# Nanobody variants against ribonuclease VapC

Target, ribonuclease VapC: MSAAQFLIYTSALARFLRGDAGQYGWDRAAAAGLIATCPVTELEFFYSARSAEDRARGIEDMRLLFGRVPVDDRACDRAWRVQELLTRKGQHRSAGAVDLVVAATAELQGLTLLHRGRDFDCIAAVTGQPLQWYGADPGK

Starting nanobody, numbered sequentially along the chain: QLQLVESGGGLVQAGGSLRLSCTASGSIKIMGWFRQGPGKEREFVAYILRSGGIKYYADSVKGRFTISRDNAKNTLYLQMNSLKSEDTAVYYCAAKLKISSEYAVWGKGTRVTVSS

This is the structural model for those sequences.
Amino acid sequence: MSAAQFLIYTSALARFLRGDAGQYGWDRAAAAGLIATCPVTELEFFYSARSAEDRARGIEDMRLLFGRVPVDDRACDRAWRVQELLTRKGQHRSAGAVDLVVAATAELQGLTLLHRGRDFDCIAAVTGQPLQWYGADPGK
Amino acid sequence: QLQLVESGGGLVQAGGSLRLSCTASGSIKIMGWFRQGPGKEREFVAYILRSGGIKYYADSVKGRFTISRDNAKNTLYLQMNSLKSEDTAVYYCAAKLKISSEYAVWGKGTRVTVSS
């Protein structure tokens, strides 16, 4: 059983790896084994890799720092349902497909989503799942 | 079998500096420093990943201590500046394979004494 409590999303992951994790205690959380990634987040992150060598170094660091959780078999079905609920509120364009799948993965795994995007707010309003801003919440 | 050997401990006056080294018998993905002061539990000081770009420090040493490594020599360093009496401890080098795992390999430690 993973000790992870947080699923880190792409923008927060990018900030963590740039070295500002200590400002909000995320370096200690990683050292305690509390943070995980998932395959979809990793694919999205490495889209921006500068070279094969840069990718290889980033993979090693990621595997050393974080746990890894699968995208649950049910994640796409849950993401589909959440999009339906958002559509009833006219909010379906506020959450992209990747956001929905990552949010569903966190929800189904019982993890708090560690993020920097406002688009997860509308998802959590529907699902009730816990969210955590990586840094200070810019909007309140 | 992986082995870690610390060196560089000694007696130093408050405000002074000291550099600790830890030589490993093989390549290690995560290396860190811990310390145990008199009558205290062992506490985390710092760790560094093999890439050298990811480093983390305990709050009590931030800005005063610098962790680094030389992968060609399998050696970990701890540069300790602005030393205080509360830094007096046995300093241990430790290694693990993943951040979420326990530290599996420990050195025997090197003693640092900071006098006023």

All structures and outcomes here were computed rather than measured, and real binding may differ.

## 1. K96R

Computationally, the binder carrying K96R bound comparably to the starting design, which remained the running best. With K96, the nanobody could not be placed reliably on the target, and in the variant R96 made no consistent contact. Exchanging one long, positive side chain for another apparently added little.

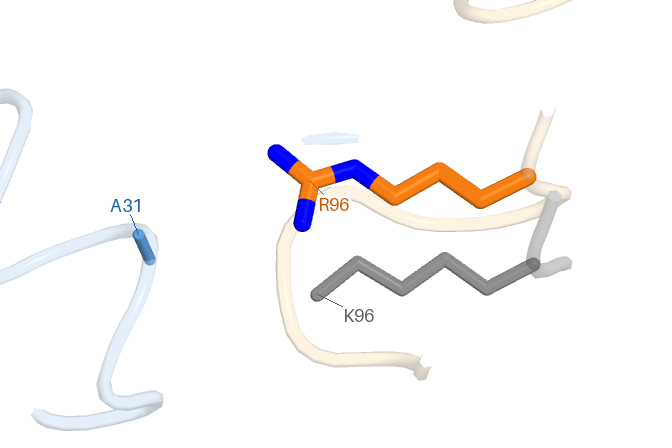
Binder substitution K96R, with the old side chain in gray, the new one in orange and target A31 in blue. In every panel, a dashed line is a polar contact in that particular model; some don't hold up in repeat predictions, and the text doesn't count them.

## 2. S51G

With S51G in place, the binder was predicted to hold the target more loosely, and S51 was retained. Glycine removes a hydroxyl and makes the backbone more flexible, but neither version had a dependable binding geometry, so contacts could not explain the loss.

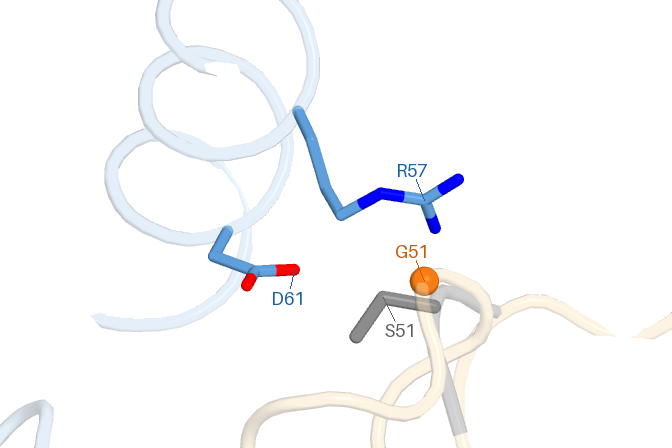
Binder substitution S51G with target R57 and D61.

## 3. K98G

Note: K98G was expected to weaken the complex with the target. The binder's placement was uncertain both before and after, so any role for the lost charge or the added flexibility remained conjecture. K98 stayed.

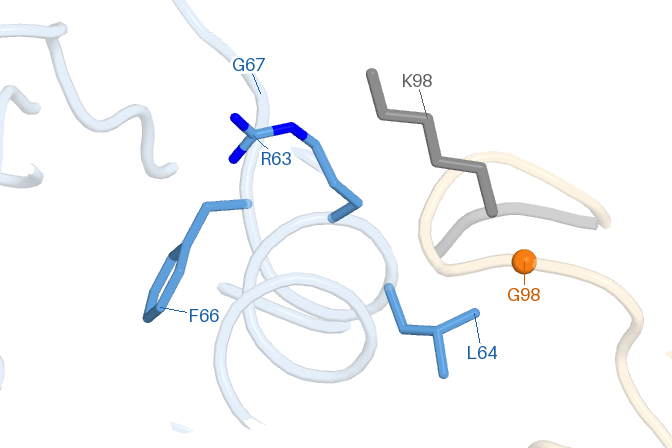
Binder substitution K98G with target R63, L64, F66 and G67.

## 4. S100T

Following S100T, the modelled complex showed impaired binding. Threonine keeps the hydroxyl of serine and adds a methyl group close to the backbone. That bulk may have been unwelcome, although neither design docked clearly enough to show why. The starting design remained the running best.

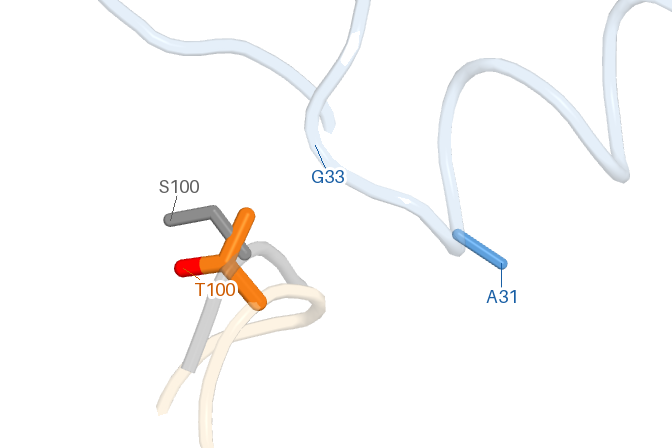
Binder substitution S100T with target A31 and G33.

## 5. Y56Q

The model said Y56Q greatly strengthened the interface with the target. Whereas the Y56 binder had no well-defined position, the variant settled onto the target with Q56 resting against target D27.

A slender, flexible polar side chain plausibly fitted beside this acidic helix residue better than a rigid aromatic ring did. Y56Q was carried forward as the running best.

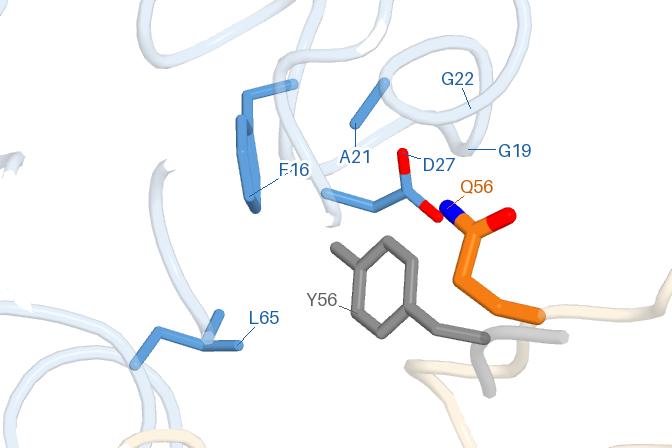
Binder substitution Y56Q with target F16, G19, A21, G22, D27 and L65.

## 6. I54L

Computationally, the binder carrying I54L bound unfavorably compared with the running best. I54 had lain against target L17 and D61, whereas L54 met target L65 instead. The two side chains have the same size and similar hydrophobicity, which suggested that the position of the branch mattered for the fit. I54 was kept.

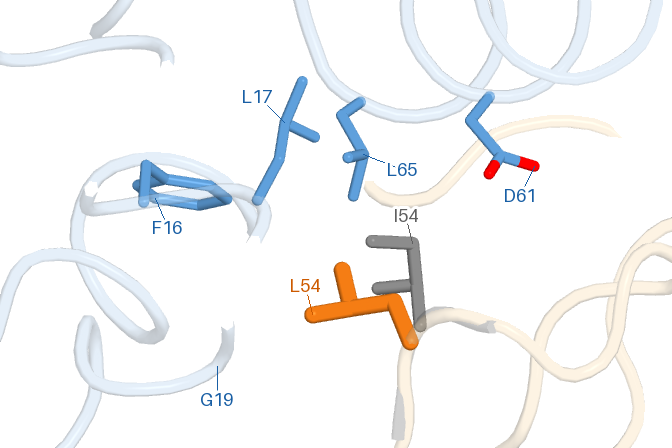
Binder substitution I54L with target F16, L17, G19, D61 and L65.

## 7. Q56N

Once Q56N was introduced, the binder was predicted to bind far more loosely. Q56 had leaned on target D27, but with N56 the nanobody no longer had a reliable placement. Asparagine offers the same amide on a chain one methylene shorter, so reach seemed to matter as well as polarity. The running best kept Q56.

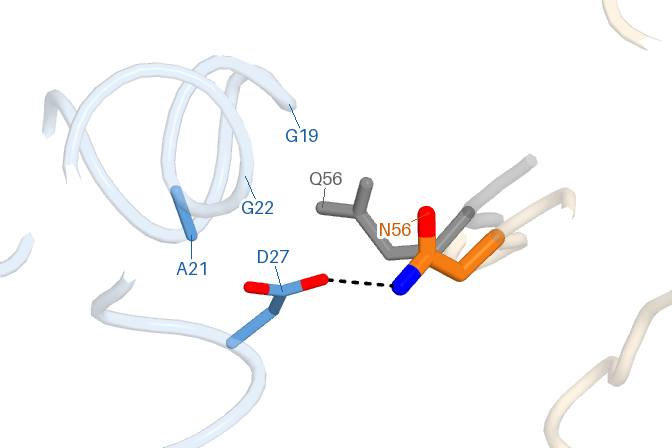
Binder substitution Q56N with target G19, A21, G22 and D27.

## 8. G53R

Note: G53R was expected to strengthen the complex. G53 had made no lasting contact with the target, while R53 formed salt bridges with target D54 and D61.

The arginine also came close to the positive charge of target R57, but attraction to the acidic residues on that helix presumably outweighed the repulsion. The running best became G53R+Y56Q.

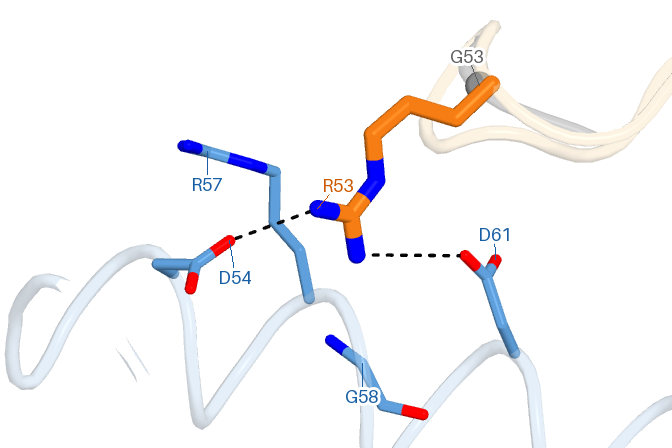
Binder substitution G53R with target D54, R57, G58 and D61.

## 9. I30A

Following I30A, the complex showed severely impaired binding in the prediction. I30 had been in contact with target L64, and the alanine variant could not be docked with any certainty. A methyl group was probably too small to cover the leucine as isoleucine had. The substitution was dropped.

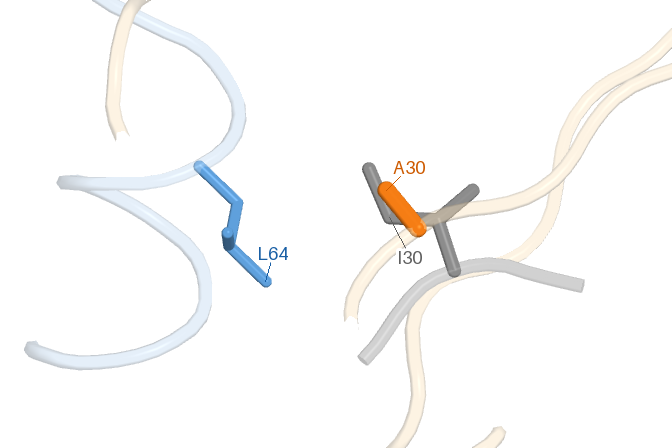
Binder substitution I30A with target L64.

## 10. L49A

According to the model, L49A greatly weakened the interface. L49 had nestled against target D61, L64 and L65, which lie together on one face of a helix. With A49, the binding geometry became indeterminate. Shortening the leucine likely left a gap over this largely hydrophobic patch, and L49 was retained.

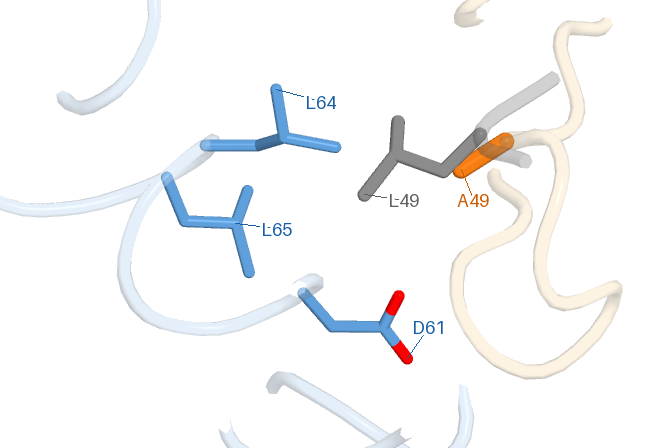
Binder substitution L49A with target D61, L64 and L65.

## 11. Q56R

Computationally, the binder carrying Q56R bound favorably compared with the running best. Like glutamine, R56 lay against target D27, but it also formed a salt bridge with that residue and a hydrogen bond to the backbone of target F16. Arginine suits such a site because its long chain ends in a positive group with several hydrogen-bond donors.

Elsewhere, binder I54 lost a contact with target L65 that was present in the running best, and binder I99 lost one with target A31. The new polar interactions apparently more than compensated. R56 was carried forward alongside R53.

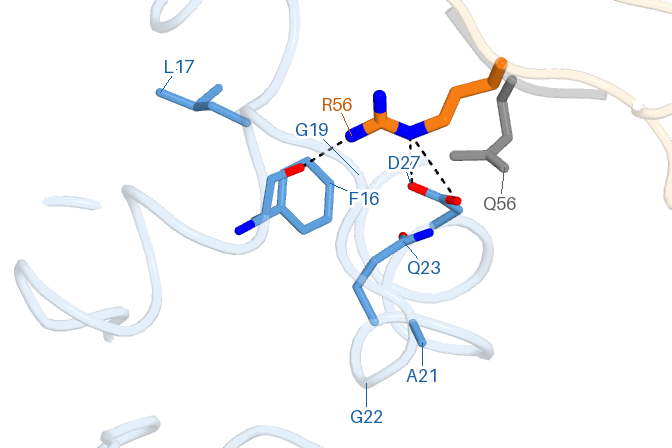
Binder substitution Q56R with target F16, L17, G19, A21, G22, Q23 and D27.

## 12. R53F

With R53F in place, the binder was expected to hold the target much more loosely. In the running best, R53 formed a salt bridge with target D54 and lay alongside target R57 despite their like charges. F53 still touched R57 but could not pair with D54.

Removing the repulsion did not appear to make up for the lost salt bridge, suggesting that charge was worth more here than bulk. R53 stayed.

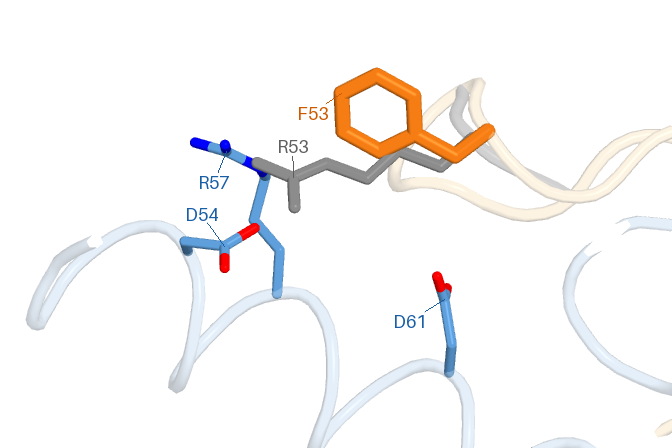
Binder substitution R53F with target D54, R57 and D61.

## 13. R56M

Note: R56M was expected to weaken the complex. M56 preserved the packing against target D27 but gave up both the salt bridge to it and the hydrogen bond to the target F16 backbone.

Taken with the tyrosine, glutamine and asparagine versions, this suggested that a long, flexible side chain was enough to reach D27, and that arginine's charged tip added to that contact. R56 was kept.

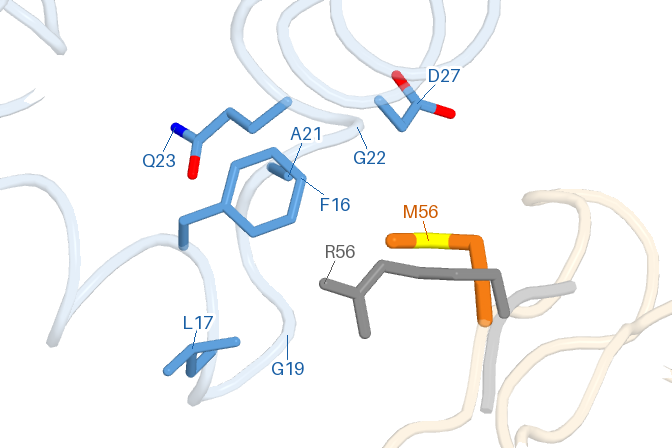
Binder substitution R56M with target F16, L17, G19, A21, G22, Q23 and D27.

## 14. I99V

Following I99V, the modelled complex showed essentially unchanged binding. Both residues sat against target A30, L64 and L65 and made a backbone-to-backbone hydrogen bond with L64. V99 also touched target A31, and binder I54 regained its contact with target L65.

Meanwhile, binder K98 lost its packing against target L64 and its hydrogen bonds to the backbone of target R63 and F66. The gains and losses may have cancelled, and the running best kept I99.

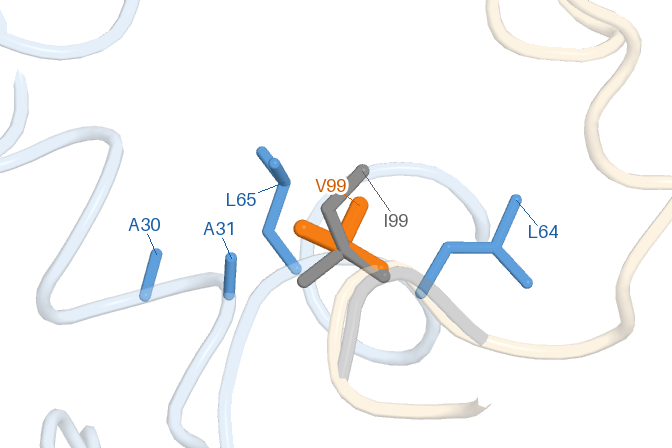
Binder substitution I99V with target A30, A31, L64 and L65.

## 15. S100Y

The model said S100Y sharply weakened the interface. S100 had only grazed target A30, A31, A32 and G33, and with Y100 no trustworthy arrangement of the complex emerged. There was probably too little room for a ring where the target helix gives way to a loop, consistent with the earlier setback from threonine. S100 was retained.

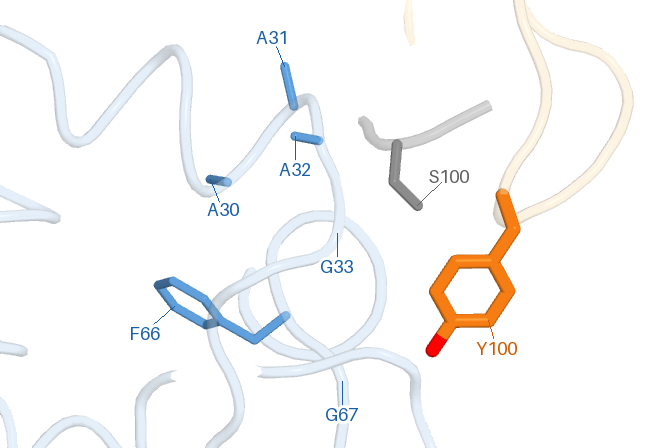
Binder substitution S100Y, superimposed on the earlier design's pose, with target A30, A31, A32, G33, F66 and G67.

## Overall best design

The best design carried G53R+Y56R relative to the starting nanobody and was predicted to bind far better, with a confidently modelled interface.

Final sequence: QLQLVESGGGLVQAGGSLRLSCTASGSIKIMGWFRQGPGKEREFVAYILRSGRIKRYADSVKGRFTISRDNAKNTLYLQMNSLKSEDTAVYYCAAKLKISSEYAVWGKGTRVTVSS

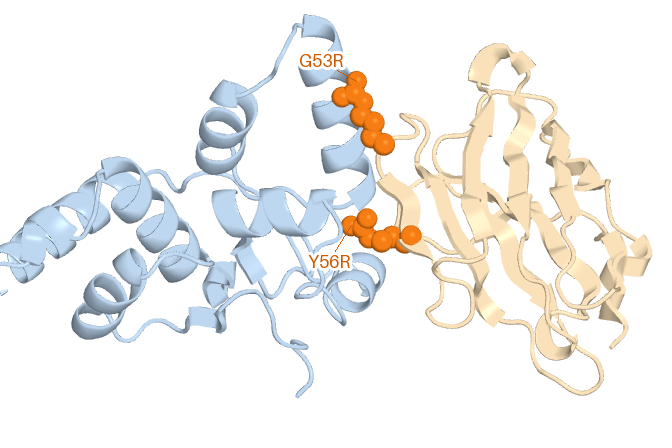
The whole final complex, with the target in pale blue, the binder in pale orange and the side chains introduced by G53R+Y56R as orange spheres.

## What this target wants from a binder

The predictions favored hydrophobic cover over the helical patch around target L64 and L65. Binder I30, L49 and I99 supplied it, K29 and K98 also rested against L64, and I54 met target L17 and D61. Sizeable aliphatic side chains were preferred at binder positions 30 and 49, isoleucine did better than leucine at 54, and either isoleucine or valine served at 99.

Around that patch, the predictions favored long, positive side chains facing the target's acidic residues. Binder R56 paired with target D27 and reached the F16 backbone, while binder R53 paired with target D54. Binder R50 also formed a salt bridge with target E60, although no variant tested it. Hydrogen bonds from binder S51 to target D61, and from binder K98 to the backbone of target R63 and F66, completed the interface.

In the binder, the predictions argued against alanine at 30 or 49, glycine at 51 or 98, and enlarging S100 to threonine or tyrosine. They also disfavored giving up either arginine at 53 or 56, especially for phenylalanine at 53, or for a short amide or a bulky ring at 56.